Scientist: The target is a putative spermidine/putrescine transport system ATP-binding protein from Hyphomicrobiales, possibly just one domain: MNASQDKAVQVDSVCRRYGDVMAVDDVSFEVGHGEFVSLLGPSGCGKTTTLRMIAGFIMASDGTIRVNGRDVTYLPPEKREVGFVFQNYALWPHMTVAENVAFGLKLRKRDRAFIARKIEESLGVTGLSGYEDRLPRQLSGGQQQRVALARALAL

The starting minibinder is: QKLRLERITPGEEIRELVKALRKARKSGDPELVEEVLAAIRKEFAKQLGGKKVYLVYASPDDDDDDDDDDDALRSPTVIHIVVDADD

The two are predicted to dock like this:
């Protein structure tokens, strides 16, 4: 037990239930500062759900999640101080283009009017006006890259 | 069918990109941050076969100018969610 070292992430006996289905069942692990780790397992074993619980997009049903020694289990995502990178151009596939662009602004607690103007402006500059309600899978690879650019411009 | 964690030893390029990400976030330049993130995703895909890339970033104080370059207590792991082809 090192007094000068906090773990970056501690997941302690975390579960996630959807009705009678246990999507994540008693998962525990630690990630030290500066460590690189991978979550391994077959499709559907709870990898994505576990990462979403650490980030705060899904609340754990049981267990504790700590970030830098702080219990963040019930904190909203913007208060957890967790950075993450999604595969496939960092777009959330279940969110629309507008929702993807707005995501970082909402984490920074910008008001709704500011967010709406930034979405319109950034999509206009990247040639994606009218695509606000599209999902990433409805876009070409080049359009997906332009959504990622629009998100960066909106910040 | 159990989720498990494996520690990995990143190559020098990944370590340099993680440092660049920290600097990009401090600069407040969102385009630079996105470029560095894209480079990190690409490099992890090359080194890990594109299946498992997990990055955790946890910083207690983003506005702190006191930057300890060798003591990684404030250089958190960046989390990158990798979804297998069927996820």
């Amino acid at each position: 037990m090192n007094a000068s070292q906090d773990k970056a992430v501690q997941v302690d006996s975390v579960c996630r239930r959807y009705g009678d289905v246990m999507a994540v069942d008693d998962v525990s692990f630690e990630v030290g500062h500066g460590e690189f780790v991978s979550l391994l397992g077959p499709s559907g074993c709870g990898k994505t759900t576990t990462l979403r619980m650490i980030a705060g997009f899904i609340m754990a049903s049981d267990g504790t999640i700590r970030v830098n020694g702080r219990d963040v289990t019930y904190l909203p995502p913007e208060k957890r101080e967790v950075g993450f990178v999604f595969q496939n151009y960092a777009l959330w596939p279940h969110m629309t283009v507008a929702e993807n662009v707005a995501f970082g602004l909402k984490l920074r607690k910008r008001d709704r009017a500011f967010i709406a103007r930034k979405i319109e402006e950034s999509l206009g500059v990247t040639g994606l006006s009218g695509y606000e309600d599209r999902l990433p899978r409805q876009l070409s690879g080049g359009q997906q890259q332009r959504v990622a650019l629009a998100r960066a411009l909106a910040l | 069918q159990k989720l498990r964690l494996e520690r990995i030893t990143p190559g020098e390029e990944i370590r340099e990109l993680v440092k660049a990400l920290r600097k990009a976030r401090k600069s407040g330049d969102p385009e630079l941050v996105e470029e560095v993130l894209a480079a990190i995703r690409k490099e992890f895909a090359k080194q890990l076969g594109g299946k498992k890339v997990y990055l955790v970033y946890a910083s207690p104080d983003d506005d702190d100018d006191d930057d300890d370059d060798d003591d990684a207590l404030r250089s958190p792991t960046v989390i990158h969610i990798v979804v297998d082809a069927d996820d």

Where do they meet?

Colleague: The binder's first strand pairs with the target's backbone along Phe36, Ser38 and Leu40, while its second and third strands meet target Gly83. Its first two helices reach target Phe36 and Val85. All structures and binding outcomes here are computed, not measured.

Scientist: Take glutamate in place of Tyr54, in the binder's second strand, with aspartate in place of loop residue Ala85. Does this design or the starting one bind more tightly?

Colleague: This one, by a large predicted margin, so it becomes the running best. Tyr54 lay against target Val37, Ser38, Leu39 and Leu51. In a shifted pose, Glu54 forms a salt bridge with target Arg52, rests against Phe86 and Gln87, and hydrogen-bonds to the latter's backbone. Binder position 85 makes no lasting contact either way, which points to the glutamate without isolating it.

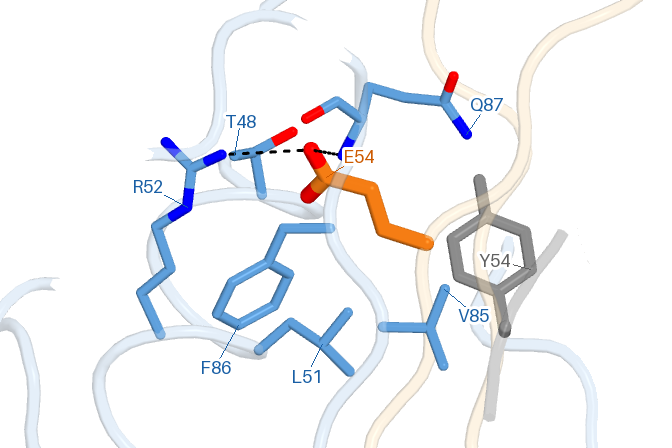
Glutamate in place of Tyr54 near target Arg52, Phe86 and Gln87, with the old binder overlaid on the new pose: old side chain gray, new orange, target residues blue. Only one of the repeated predictions is pictured each time, with dashes for its possible hydrogen bonds; a bond that most other predictions lack is treated as absent in the text.

Scientist: What does leucine in place of that Glu54 do to binding?

Colleague: It sharply weakens predicted binding, so glutamate stays. Leucine touches target Leu51, but the salt bridge and hydrogen bond disappear and the pose moves. A hydrophobic side chain apparently cannot substitute for an acid beside target Arg52.

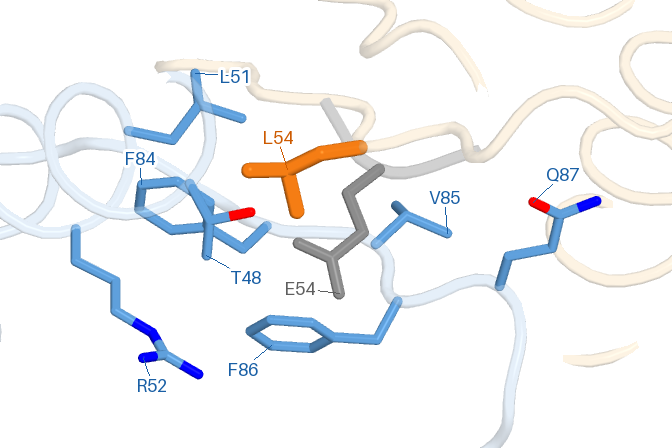
Leucine in place of Glu54, with target Leu51, Arg52 and Gln87.

Scientist: Would you expect isoleucine in place of Leu3, in the opening loop, and lysine in place of Pro30, in the second helix, to help?

Colleague: No, predicted engagement seems unaffected, and neither is kept. Isoleucine, similarly sized and hydrophobic, preserves leucine's contacts with target Val27, Leu39, Cys45, Gly46 and Lys47. Lysine gives up proline's contact with target Leu107, which looks dispensable.

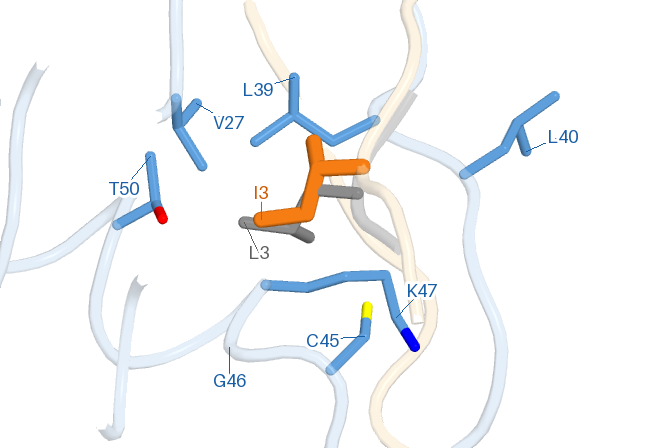
Isoleucine in place of Leu3, with target Val27, Leu39 and Lys47.

Scientist: Consider lysine in place of Glu34 in the second helix, aspartate in place of Val53 in the second strand, and serine in place of loop residue Pro76. Does this or the running best bind more tightly?

Colleague: The running best, by far, in the predictions. Glu34 touched target Leu107, whereas lysine brings positive charge near target Arg151. As the pose shifts, binder positions 53 and 54 lose their hydrogen bonds to target Gln87, though Ser76 gains a backbone bond to target Gly34. Repulsion and a disturbed strand could both contribute.

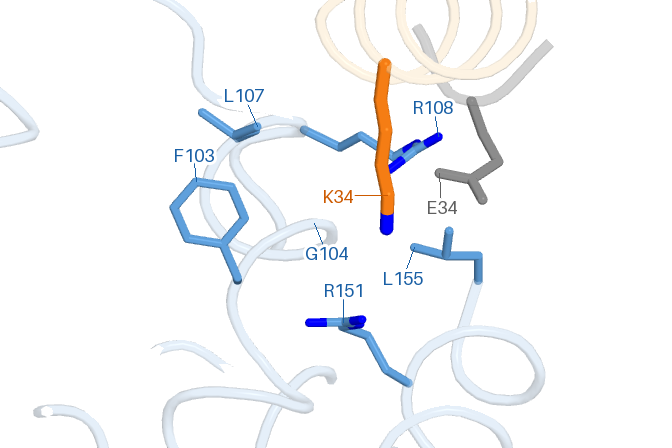
Lysine in place of Glu34, with target Leu107 and Arg151.

Scientist: What about histidine in place of Arg4, in the first strand, and glutamate in place of Arg25, in the first helix?

Colleague: Predicted binding holds steady, and neither carries forward. Histidine keeps arginine's packing against target Leu40 and the backbone hydrogen bond, which needs no particular side chain. Arg25 only grazed the target, and glutamate makes no lasting contact.

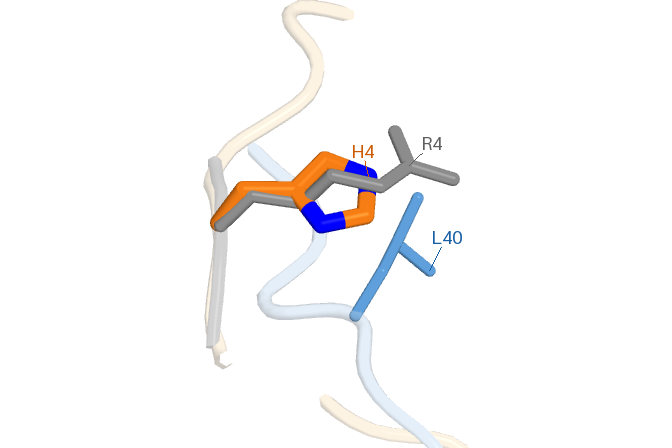
Histidine in place of Arg4, with target Leu40.

Scientist: Would arginine in place of Glu54 and isoleucine in place of Ala58, both in the second strand, help?

Colleague: No, they should greatly hinder engagement, according to the predictions, and are dropped. Arginine hydrogen-bonds to target Thr48 in an altered pose, abandoning glutamate's contacts with target Arg52, Phe86 and Gln87. Binder position 58 remains peripheral. Charge reversal is the likelier cause, since the leucine design also suffers without the acid.

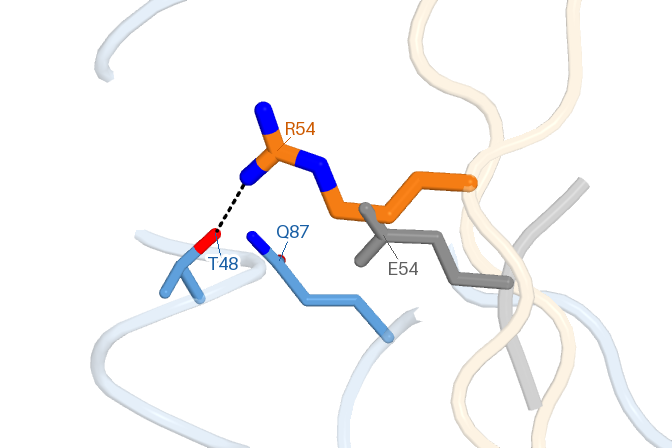
Arginine in place of Glu54, with target Thr48 and Gln87 and the old binder overlaid on the new pose.

Scientist: Compare the running best with a design carrying isoleucine in place of Leu3 and alanine in place of Glu34. Which binds more tightly?

Colleague: Neither; the predictions look equivalent, so the running best stands. Isoleucine again keeps leucine's contacts, while alanine loses glutamate's contact with target Leu107. If lysine hurts here, added positive charge is a likelier reason than the missing glutamate.

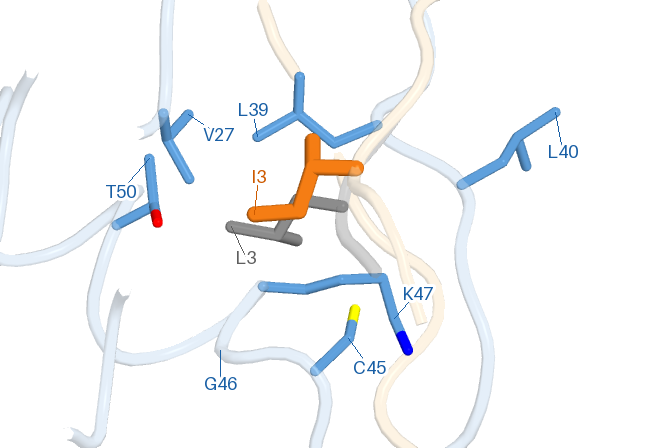
Isoleucine in place of Leu3, with target Val27, Leu39 and Cys45.

Scientist: What does phenylalanine in place of Leu21, in the first helix, do?

Colleague: It strengthens predicted binding and joins the running best. Direct contacts don't explain this: leucine only brushed target Val85, and phenylalanine has no stable target contact. Elsewhere, binder Arg41 and His80 gain hydrogen bonds to target Gln87 and Ser38 respectively, while Glu54's bond to the target backbone and some packing are lost. The larger ring may act indirectly, through the binder's own packing.

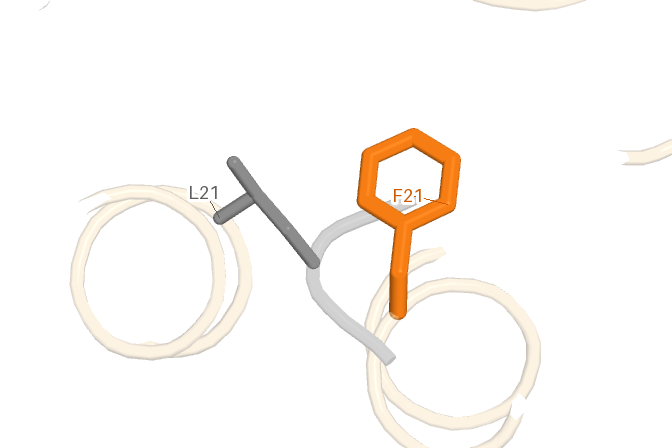
Phenylalanine in place of Leu21, with the old binder overlaid on the new pose and no target residue close enough to draw.

Scientist: Would you expect help from glutamine in place of Ala38 and glutamate in place of Lys42, both in the second helix, plus phenylalanine in place of Pro76?

Colleague: Yes, they are predicted to help, and all three enter the running best. Alanine scarcely reached target Val85, but the longer, polar glutamine hydrogen-bonds to the backbone of target Phe86. Proline only skimmed target Phe36, whereas phenylalanine packs against that ring, as binder Leu73 now does too. Binder position 42 stays clear of the target. Either the polar or the aromatic gain could matter.

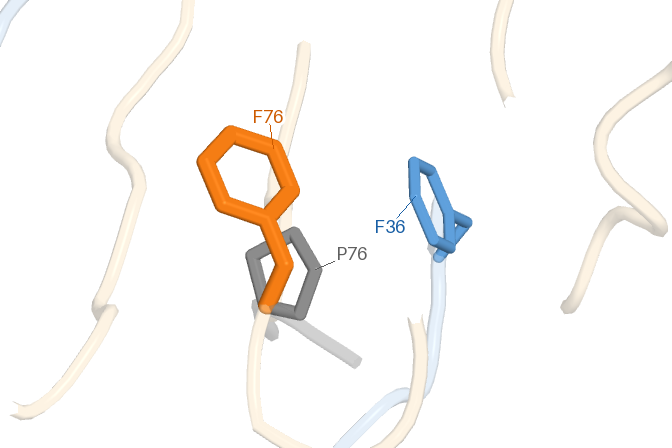
Phenylalanine in place of Pro76, with target Phe36.

Scientist: With methionine in place of Tyr57, in the second strand, which binds more tightly, this design or the running best?

Colleague: The running best is predicted to, so tyrosine stays. Methionine retains the backbone bond to target Gly83 but loses the ring's packing against target Gly83 and Val85. Binder Gln38 and Arg41 also lose their hydrogen bonds to target Phe86 and Gln87. A flat ring probably covers this surface better than a flexible chain.

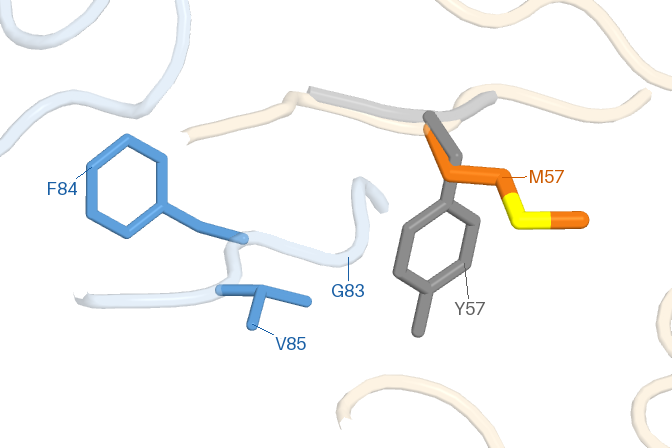
Methionine in place of Tyr57, with target Gly83, Phe84 and Val85.

Scientist: What does methionine in place of Leu55, in the same strand, do?

Colleague: Nothing notable to predicted binding, and leucine stays. Both residues pair with the backbone of target Val85 and pack against it, so either hydrophobic side chain seems adequate.

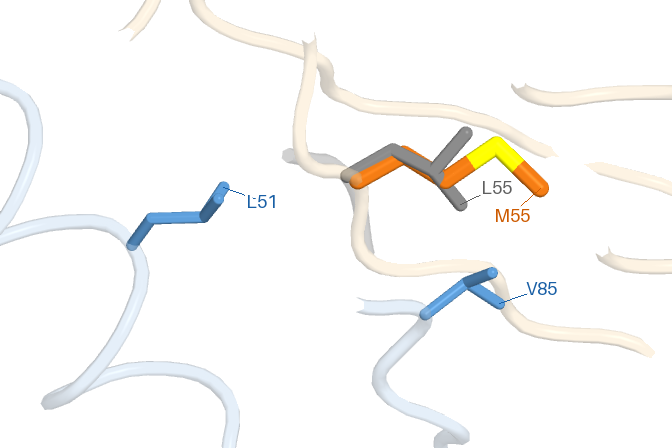
Methionine in place of Leu55, with target Leu51 and Val85.

Scientist: Would that methionine help alongside glycine in place of Leu37, in the second helix, and tyrosine in place of Phe76?

Colleague: No, the combination is predicted to hinder engagement and is set aside. Glycine largely loses leucine's contact with target Val85 and may loosen the helix. Tyrosine only grazes target Phe36, where phenylalanine packed. Methionine keeps its contacts and is neutral alone, so suspicion falls on the other two replacements.

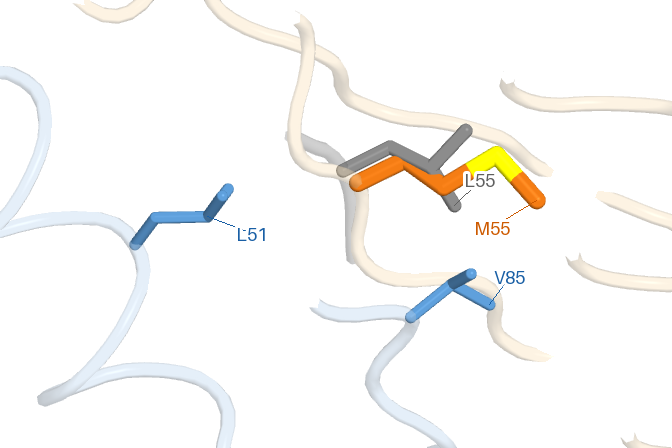
Methionine in place of Leu55, with target Leu51 and Val85 and the old binder overlaid on the new pose.

Scientist: Compare phenylalanine in place of Glu35, in the second helix, with the running best. Which binds more tightly?

Colleague: They look equivalent in the predictions, and glutamate remains. Neither side chain settles against the target, so the ring presumably has nothing to add.

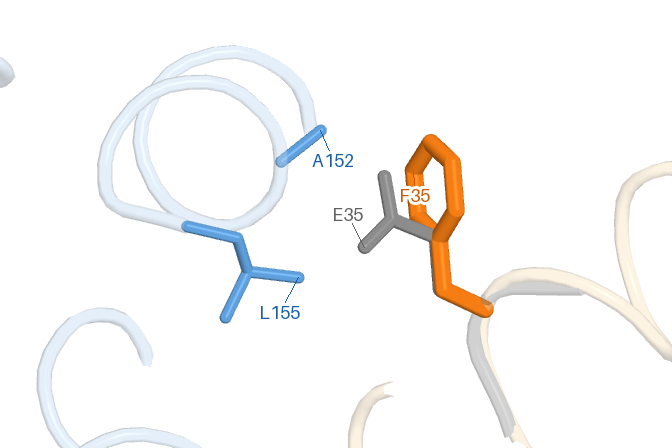
Phenylalanine in place of Glu35, with target Ala152 and Leu155 and the old binder overlaid on the new pose.

Scientist: What does glutamine in place of Glu6, in the first strand, do?

Colleague: Predicted binding barely changes, so it isn't adopted. The backbone pairing with target Ser38 and packing against target Leu40 both survive, suggesting the charge is unnecessary.

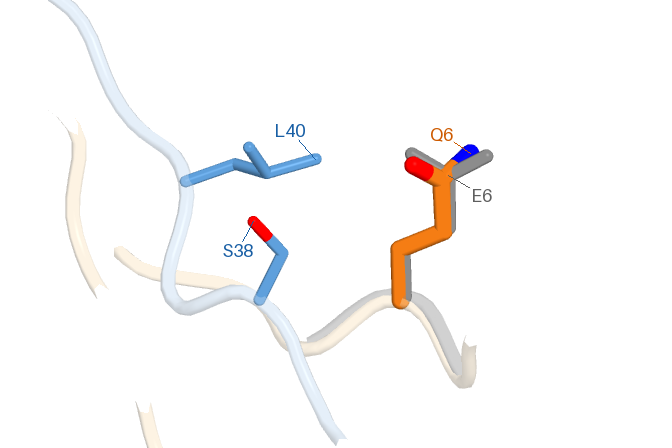
Glutamine in place of Glu6, with target Ser38 and Leu40 and the old binder overlaid on the new pose.

Scientist: Would that glutamine help together with alanine in place of Glu34?

Colleague: No, modelled engagement seems unaffected, and the running best stands. Glutamine keeps the same contacts, and in this design binder position 34 has no lasting target contact to lose.

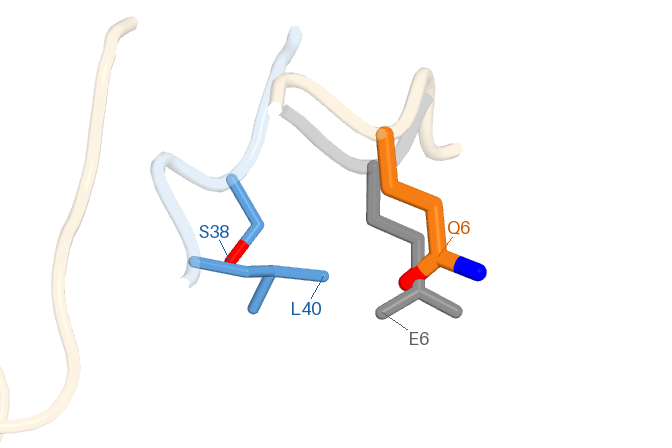
Glutamine in place of Glu6, with target Ser38 and Leu40.

Scientist: Take arginine in place of Lys2 and asparagine in place of Asp87, at the binder's ends, with methionine in place of Ile14 in the first helix. Which binds more tightly, this or the running best?

Colleague: Neither has a predicted edge, so nothing is kept. Arginine, like lysine, only brushes the target, and methionine takes over isoleucine's packing against target Phe36. Asparagine loses the salt bridge to target Lys47, perhaps cheaply because chain ends are mobile.

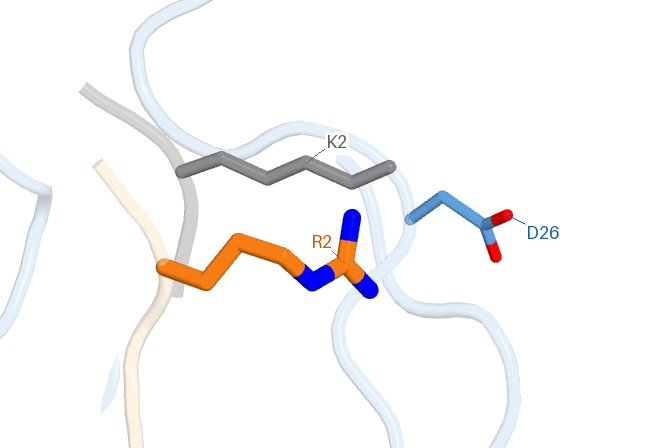
Arginine in place of Lys2, with target Asp26.

Scientist: What do serine in place of terminal Gln1 and alanine in place of Glu13, in the first helix, do?

Colleague: Predicted binding holds steady, and neither is retained. The shorter serine loses most of glutamine's contact with target Cys45, apparently a minor one. Binder position 13 has no lasting target contact either way.

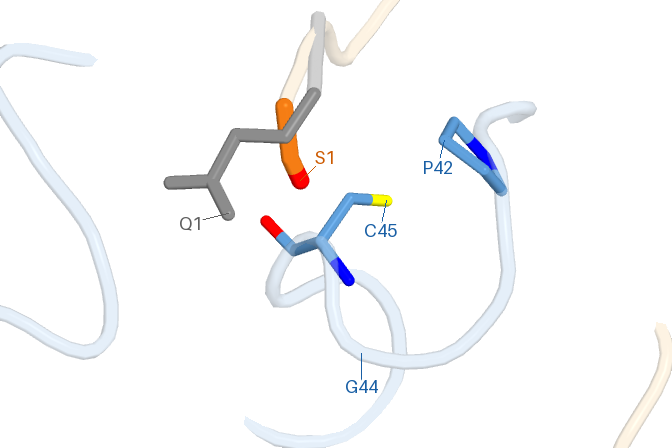
Serine in place of Gln1, with target Pro42, Gly44 and Cys45.

Scientist: Would you expect help from alanine in place of Arg4, aspartate in place of Glu31 in the second helix, and glutamate in place of Asp84 in the tail?

Colleague: No, predicted engagement is about the same, so none carries forward. Alanine keeps the backbone bond to target Leu40 but loses the packing. Glu31's faint contact with target Leu107 vanishes, as do Asp84's hydrogen bond to target Ser43 and salt bridge to target Lys47. These side-chain contacts seem expendable.

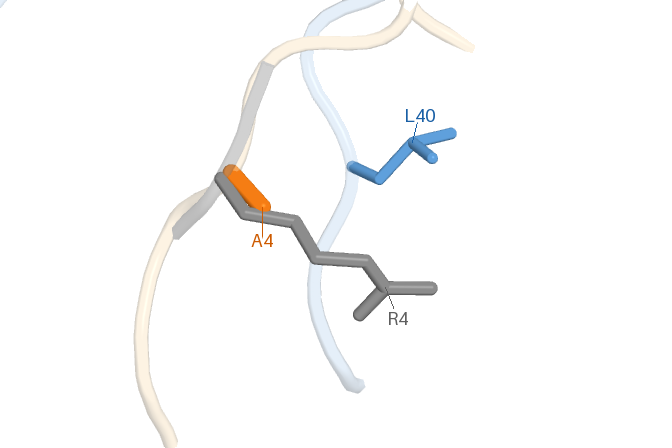
Alanine in place of Arg4, with target Leu40.

Scientist: Which design is best overall?

Colleague: The one carrying Phe21, Gln38, Glu42, Glu54, Phe76 and Asp85. It is predicted to bind far better than the start, with a confidently modelled interface: QKLRLERITPGEEIRELVKAFRKARKSGDPELVEEVLQAIREEFAKQLGGKKVELVYASPDDDDDDDDDDDALRSFTVIHIVVDDDD

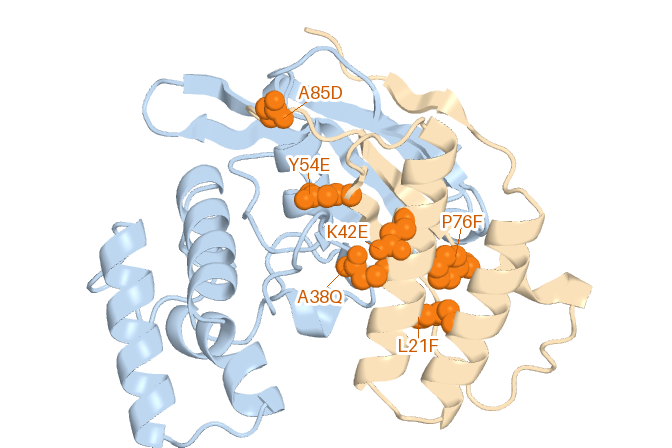
The whole final complex, target pale blue and binder pale orange, with side chains that differ from the start as orange spheres.

Scientist: What does this target want from a binder?

Colleague: The predictions favor strands that pair with the target's backbone along Phe36 to Leu40 and at Gly83 and Val85. The clearest side-chain preferences are glutamate at binder position 54, facing target Arg52, and tyrosine at 57, over target Gly83 and Val85. Phenylalanine at binder position 21 appears to help indirectly.

They also favor hydrophobic residues at binder positions 3, 14 and 55, with some latitude in shape. Support for binder Leu37 against target Val85, Gln38 reaching target Phe86, and Phe76 against target Phe36 comes only from combined replacements. The binder's termini and its side chains at 4 and 6 look tolerant.

Avoid leucine or arginine at binder position 54 and methionine at 57. More tentatively, avoid lysine at 34, near target Arg151, aspartate at 53, glycine at 37 and tyrosine at 76.